# Reading a minibinder interface through its side chains

The surface this binder covers, on a DUF6968 domain-containing protein from Nocardia, combines a helix face, a stretch of strand and the loops around them. The helix and strand offer largely nonpolar side chains, while several acidic residues sit in the loops. The starting design is a helical minibinder of 68 residues that meets this surface mainly through its third and fourth helices.

Target sequence: MSSDIDEVVIARTVQDGDHDVRIEVTDPRPDTASGGWRCTYRIDGGAARSIGGRDGLAAIYAALVEIGDDLARANDEGAHFTVFGQADLGFPARTSGTSAGAQ

Starting binder: SIEELLEEVRQTFINNGLDKEADEAVRVIRKKSLMGQAQAIEVVLNHIAGSAENLKRFLRVLKRDVNQ

Backbone model:
Amino acid sequence: MSSDIDEVVIARTVQDGDHDVRIEVTDPRPDTASGGWRCTYRIDGGAARSIGGRDGLAAIYAALVEIGDDLARANDEGAHFTVFGQADLGFPARTSGTSAGAQ
Amino acid sequence: SIEELLEEVRQTFINNGLDKEADEAVRVIRKKSLMGQAQAIEVVLNHIAGSAENLKRFLRVLKRDVNQ
């Protein structure tokens, strides 16, 4: 049984209209198949999604990019994700730069 | 600038009661910043500021990266 309790490195709450949504990113692990690092993220306790990077920071940053993309897509489809009442959720954009740890 | 980030790092750790970890965090984050990852660090810190446990876990991630 490898429900493997990955420790959460980032835990945040955002709002979707009238309820809180928890966002979690886990501690990266070495991925021996790729030679890099991999972490997982969940939005509102849903299905864990895996994302990788060249090192632990890059994996975490990539997860934040994917979360931002997922939430923006949800808002385009009728959800009301906000942080402090703002539609700008503060997640990094996929095209924001090449110096990001997701390189 | 890198020095502005490092001062923010120090203050963030101190504000969360992690005075002992602050110097190490600055050292590690300086190394990661020189490797071009300063923006990524700042973004992550903005998501975990105010959680001493998450800050400690993040420092562990960064220390591990540097020791690669």

All structures and binding effects here are computed, and none is measured. Each mutant is built on the running best and compared with it.

## Arg60Lys

Arg60, in the binder's fourth helix, forms a salt bridge with target Glu7. The predicted hold on the target after Arg60Lys is neither tighter nor looser, so the starting design remains the running best. Lysine keeps the charge but finds no lasting partner, suggesting that this bridge contributes little.

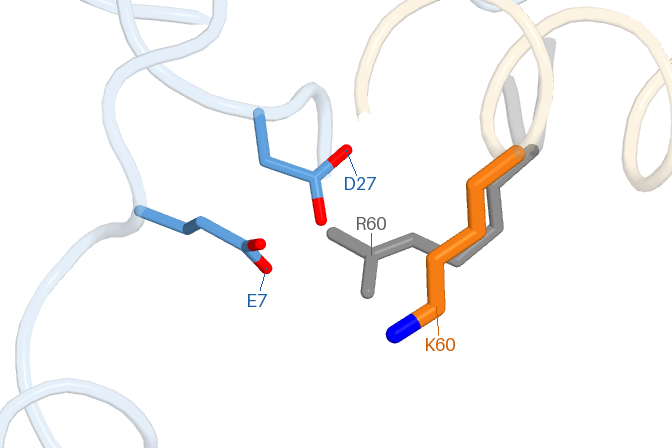
Arg60Lys beside target Glu7 and Asp27, with the old side chain in gray, the new one in orange and target residues in blue. Throughout, dashed lines are the polar contacts of just the one model drawn; the text goes by what most predictions agree on, which may be fewer bonds.

## Lys32Ala and Phe58Tyr

Binder Lys32, in a loop, pairs with target Asp55 and touches target Leu57, which Phe58 of the fourth helix also contacts. In this binder, Lys32Ala with Phe58Tyr is predicted to reduce binding sharply, and both are dropped. The mutant cannot be placed reliably on the target. Removing a charge or pushing a hydroxyl into a nonpolar contact could each be responsible.

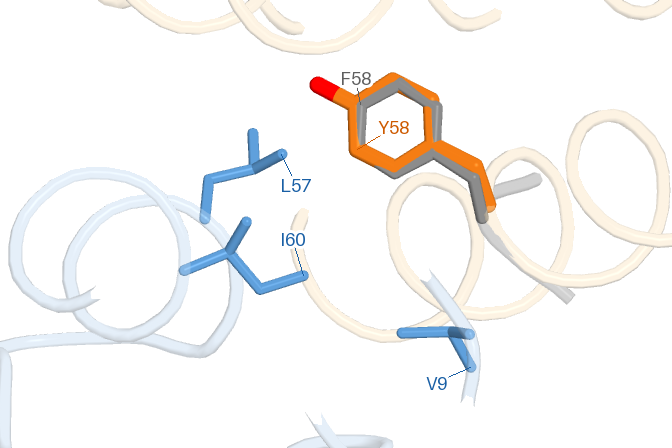
Phe58Tyr with target Val9, Leu57 and Ile60.

## Arg60His and Arg64Gln

Binder Arg60 pairs with target Glu7. One helical turn along, Arg64 forms a salt bridge with target Asp27, hydrogen-bonds to the backbone of target Pro28 and lies against target Trp37. Computed for the two edits: much weaker binding, so neither is kept. His60 makes no stable contact, and Gln64 only grazes target Asp27. Since the Glu7 bridge already looks dispensable, losing Arg64 is the likelier cause.

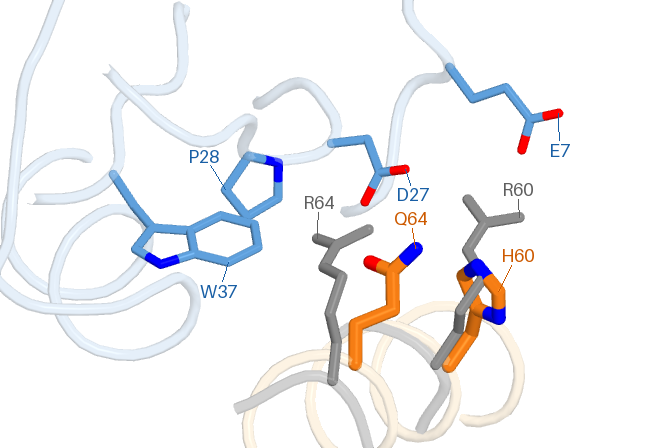
Arg64Gln and Arg60His with target Glu7, Asp27, Pro28 and Trp37.

## Lys32Arg and Ile48Val

Binder Lys32 contacts target Asp55 and Leu57, while Ile48, in another loop, rests on target Ile10. Computationally, the binder carrying Lys32Arg and Ile48Val compares unfavorably with the running best and is set aside. Arg32 retains the salt bridge but leaves target Leu57, and the smaller Val48 still reaches target Ile10. Binder Gln68 also loses target Trp37. Thinner packing may explain the result, though binder His47 gains contacts.

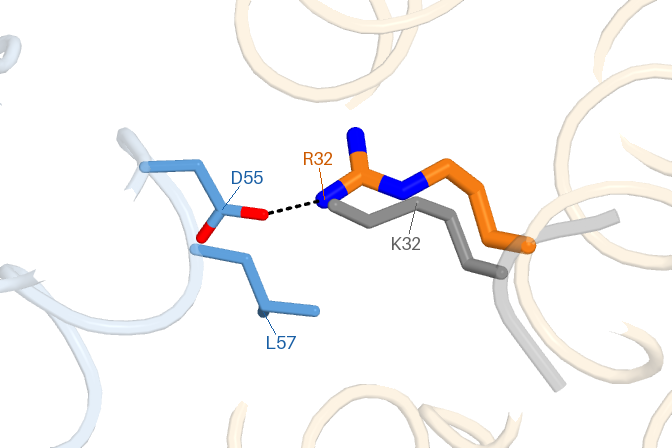
Lys32Arg with target Asp55 and Leu57.

## Val43Met and Asp65Asn

Val43, in the binder's third helix, touches target Tyr61 and Pro92. Asp65, in the fourth, hydrogen-bonds to the backbone of target Gly56 and Leu57, close to the like charge of target Asp55. Model output for this pair: severely impaired binding, and both edits are discarded. No dependable arrangement of the complex emerges. Asparagine removes the repulsion but may accept backbone hydrogen bonds less well, or methionine may crowd its site.

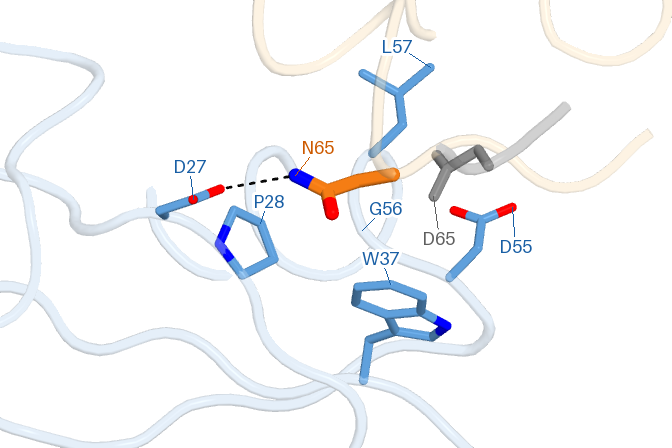
Asp65Asn with target Trp37, Asp55, Gly56 and Leu57.

## Arg57Pro

Arg57, in the binder's fourth helix, hydrogen-bonds to the backbone of target Val8. As I read the prediction, Arg57Pro is a non-event for binding, and the running best stands. Proline gives up that bond and touches target Val9. It often disrupts helices, but may be tolerated this near the start of one.

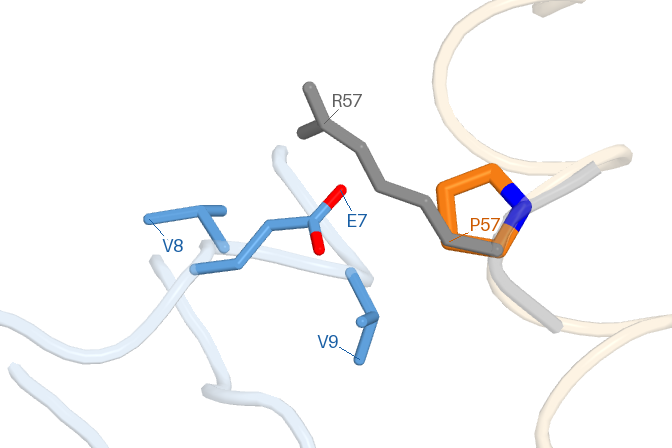
Arg57Pro with target Glu7, Val8 and Val9.

## Gln37Leu and Ala40Leu

In the binder's third helix, Gln37 hydrogen-bonds to target Asp55 and touches target Leu57, while Ala40 sits against target Leu57 and Tyr61. With leucine at both positions, the predicted hold is far looser, and the edits are dropped. The binder's placement becomes uncertain. Leucine may not fit where alanine sat so close to the target helix, although neither edit is tested alone.

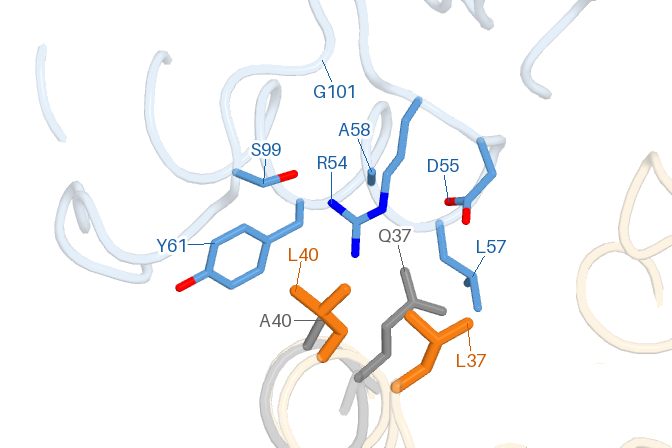
Gln37Leu and Ala40Leu with target Asp55, Leu57 and Tyr61.

## Gln37Glu

This edit gives a negative charge to binder Gln37, the neighbor of target Asp55 and Leu57. In this binder, Gln37Glu is not expected to alter binding, and it is not carried forward. Glu37 still touches target Leu57 and gains a salt bridge with target Arg54, but sits near the like charge of target Asp55. Attraction and repulsion plausibly cancel.

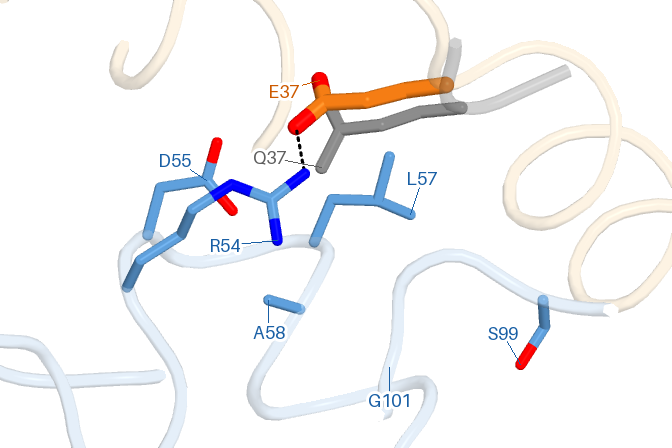
Gln37Glu with target Arg54, Asp55 and Leu57.

## Asn54Leu

Asn54, early in the binder's fourth helix, leans on target Val9. Computed for Asn54Leu: tighter binding, making this mutant the running best. Leu54 spreads across target Val9, Ile10 and Ala11. A nonpolar side chain probably suits this strand because it covers greasy surface without burying an amide that needs hydrogen-bond partners.

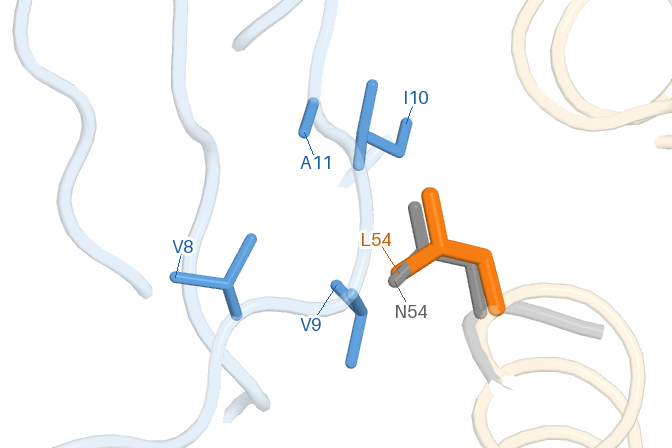
Asn54Leu with target Val8, Val9, Ile10 and Ala11.

## Val61Tyr

Val61, in the binder's fourth helix, nestles among target Pro28, Gly56 and Ile60. Computationally, the binder carrying Val61Tyr compares very unfavorably with the running best, so valine stays. No trustworthy binding position is found. The likely problem is size, since a tyrosine ring needs much more room than valine.

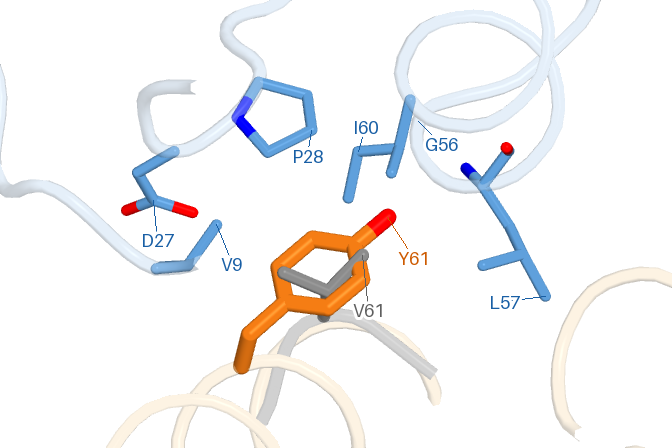
Val61Tyr with target Pro28, Gly56 and Ile60.

## Leu54Phe and Arg64Ala

Binder Leu54 covers target Val9, Ile10 and Ala11, and Arg64 engages target Asp27, Pro28 and Trp37. Model output for Leu54Phe with Arg64Ala: impaired binding, so neither is retained. Phe54 trades target Ile10 for Val8, while Ala64 merely brushes target Trp37. The loss fits the earlier suspicion that Arg64 matters, but phenylalanine may contribute.

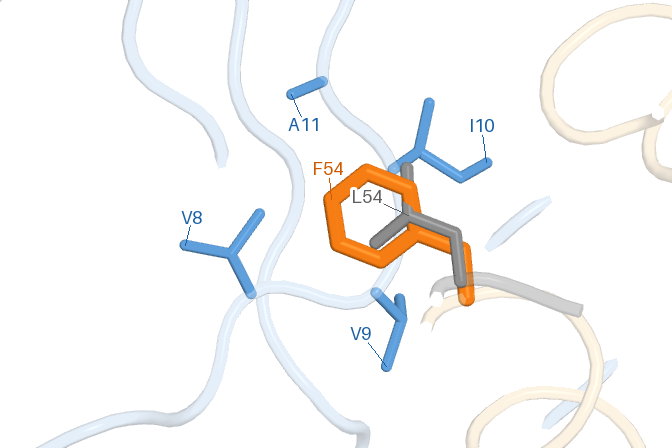
Leu54Phe with target Val8, Val9, Ile10 and Ala11.

## Arg60Met

Here methionine replaces binder Arg60, the partner of target Glu7. To my eye, the computed effect of Arg60Met on binding is negligible, and the running best is unchanged. Met60 has no consistent contact with the target, so even the positive charge appears optional.

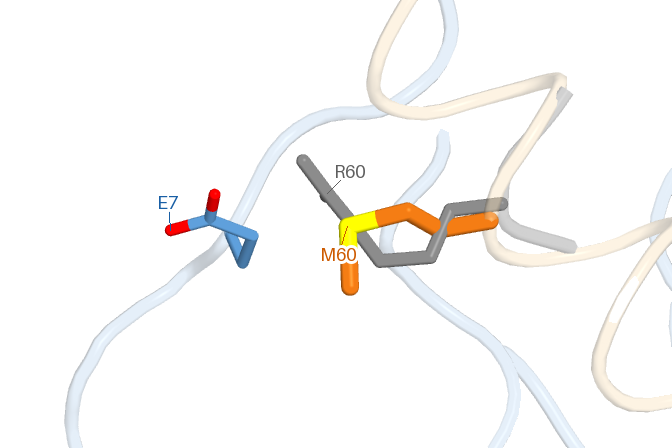
Arg60Met with target Glu7.

## Ile48Leu and Arg60Tyr

Binder Ile48 rests on target Ile10, and Arg60 pairs with target Glu7. After Ile48Leu and Arg60Tyr, the predicted hold is about the same, and neither edit is adopted. Leu48 preserves the contact with target Ile10, while Tyr60 settles on no target residue. Position 48 seems to accept another nonpolar side chain of equal size.

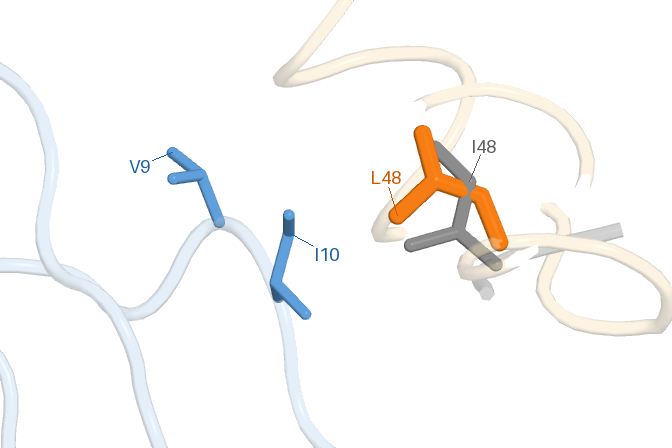
Ile48Leu with target Val9 and Ile10.

## Gln68Leu

In the running best, the binder's terminal Gln68 lies against target Trp37 and hydrogen-bonds to it. In this binder, Gln68Leu is predicted to reduce binding, so glutamine stays. Leu68 makes no sustained contact. The hydrogen bond, which leucine's side chain cannot form, may help hold the chain end against the target.

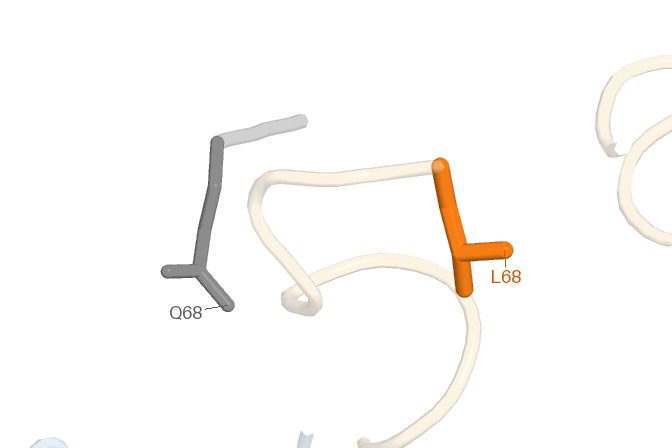
Gln68Leu, with the old binder overlaid on the new pose and no target residue near enough to draw.

## Gly36Ala and His47Gln

Both positions lie in the binder's third helix. Gly36 has no regular target contact, while His47 hydrogen-bonds to target Arg12 and the backbone of target Gly90, and lies against target Arg12 and Phe91. Computed for Gly36Ala with His47Gln: tighter binding, and both edits enter the running best.

Ala36 lightly touches target Leu57. Gln47 keeps the hydrogen bonds and now contacts target Leu64. Elsewhere, binder Gln39 gains target Leu57 and Tyr61, and binder Glu42 gains target Tyr61, while binder Lys32 and Gln37 give up their bonds to target Asp55 and Gln37 leaves target Leu57. The helix appears to reseat, perhaps steadied by alanine, but neither edit can take the credit alone.

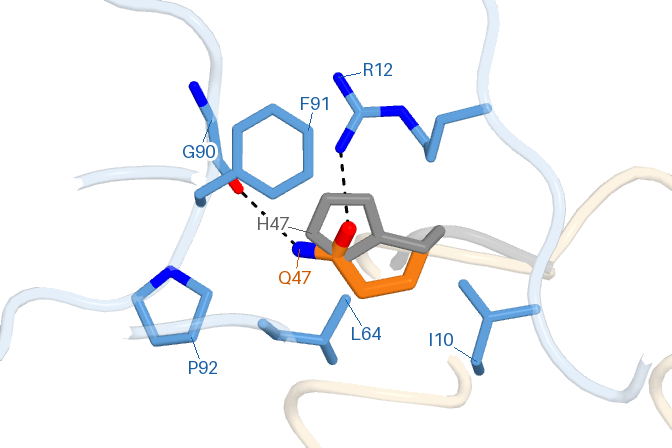
His47Gln with target Arg12, Leu64, Gly90 and Phe91.

## Glu8Lys and Gln47Phe

Glu8, in the binder's first helix, has no persistent target contact. Binder Gln47 bonds to target Arg12 and Gly90 and touches target Leu64. Computationally, the binder carrying Glu8Lys and Gln47Phe binds comparably to the running best, which stays in place. Lys8 remains off the interface, while Phe47 lies among target Ile10, Arg12, Leu64, Phe91 and Pro92. Broader packing may compensate for the lost hydrogen bonds.

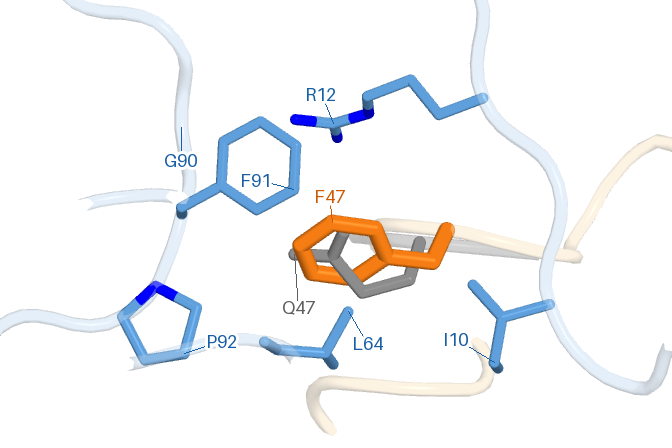
Gln47Phe with target Ile10, Arg12, Leu64, Phe91 and Pro92.

## Arg60Ala

In the current running best, binder Arg60 forms salt bridges with target Glu7 and Asp27. Model output for Arg60Ala: essentially unaltered binding, and the edit is not kept. Ala60 has no steady partner. Exposed salt bridges often add little, because water satisfies the separated charges nearly as well, and that may apply here.

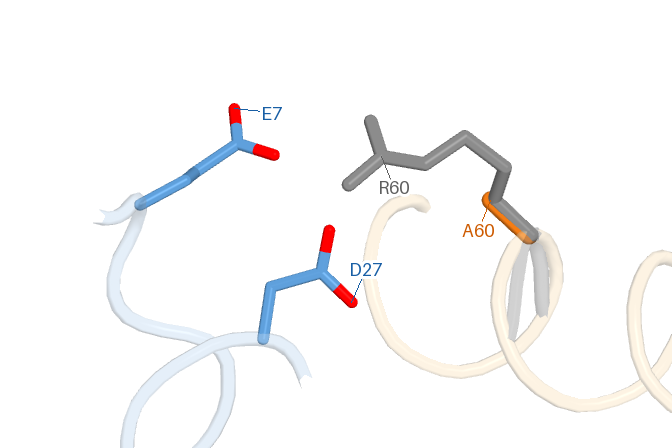
Arg60Ala with target Glu7 and Asp27.

## Gln39Phe

Gln39, in the binder's third helix, lies against target Leu57 and Tyr61. The way I see the prediction, Gln39Phe is a loss for binding, so glutamine remains. Phe39 touches the same residues, and binder Arg57 gains target Val9. These contacts do not explain the decline.

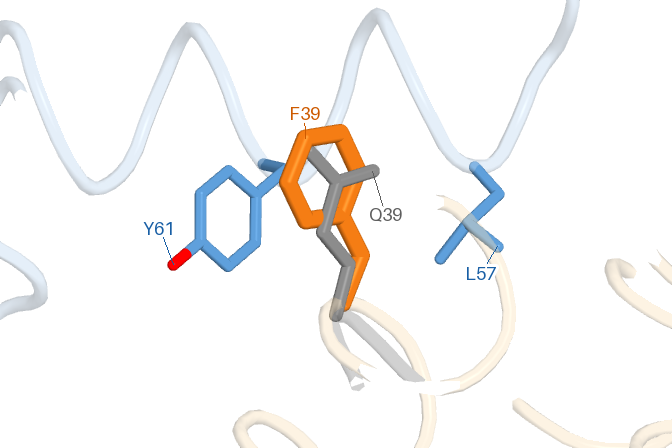
Gln39Phe with target Leu57 and Tyr61.

## The final design and what the target wants

The best design overall carries Gly36Ala, His47Gln and Asn54Leu. It is predicted to bind far better than the start, with a confidently modelled interface.

Final binder: SIEELLEEVRQTFINNGLDKEADEAVRVIRKKSLMAQAQAIEVVLNQIAGSAELLKRFLRVLKRDVNQ

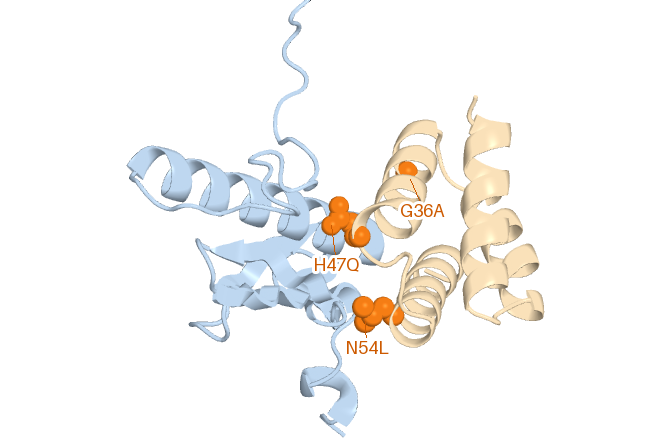
The final complex, with the target in pale blue, the binder in pale orange and the side chains that differ from the start as orange spheres.

The predictions favor closely fitted coverage of the target's nonpolar surface. Binder Lys32, Gln39, Ala40, Phe58 and Leu62 gather around target Leu57, and compact Val61 fits against target Gly56 and Ile60. Along the target strand, they favor leucine at binder position 54, the clearest single gain, and isoleucine or leucine at 48. Glutamine at 47, alongside alanine at 36, suits the site at target Arg12, Leu64 and Gly90, though phenylalanine there appears comparable.

Among the binder's polar residues, the predictions favor keeping Arg64 against target Asp27, Pro28 and Trp37, and Asp65 at the backbone of target Gly56 and Leu57, although both are changed only in paired edits. They also prefer glutamine to leucine at 68. Binder position 60 accepts varied side chains despite its salt bridges. What they argue against is an aromatic ring at binder position 61 or 39 and, less certainly, extra bulk at 40 or 43.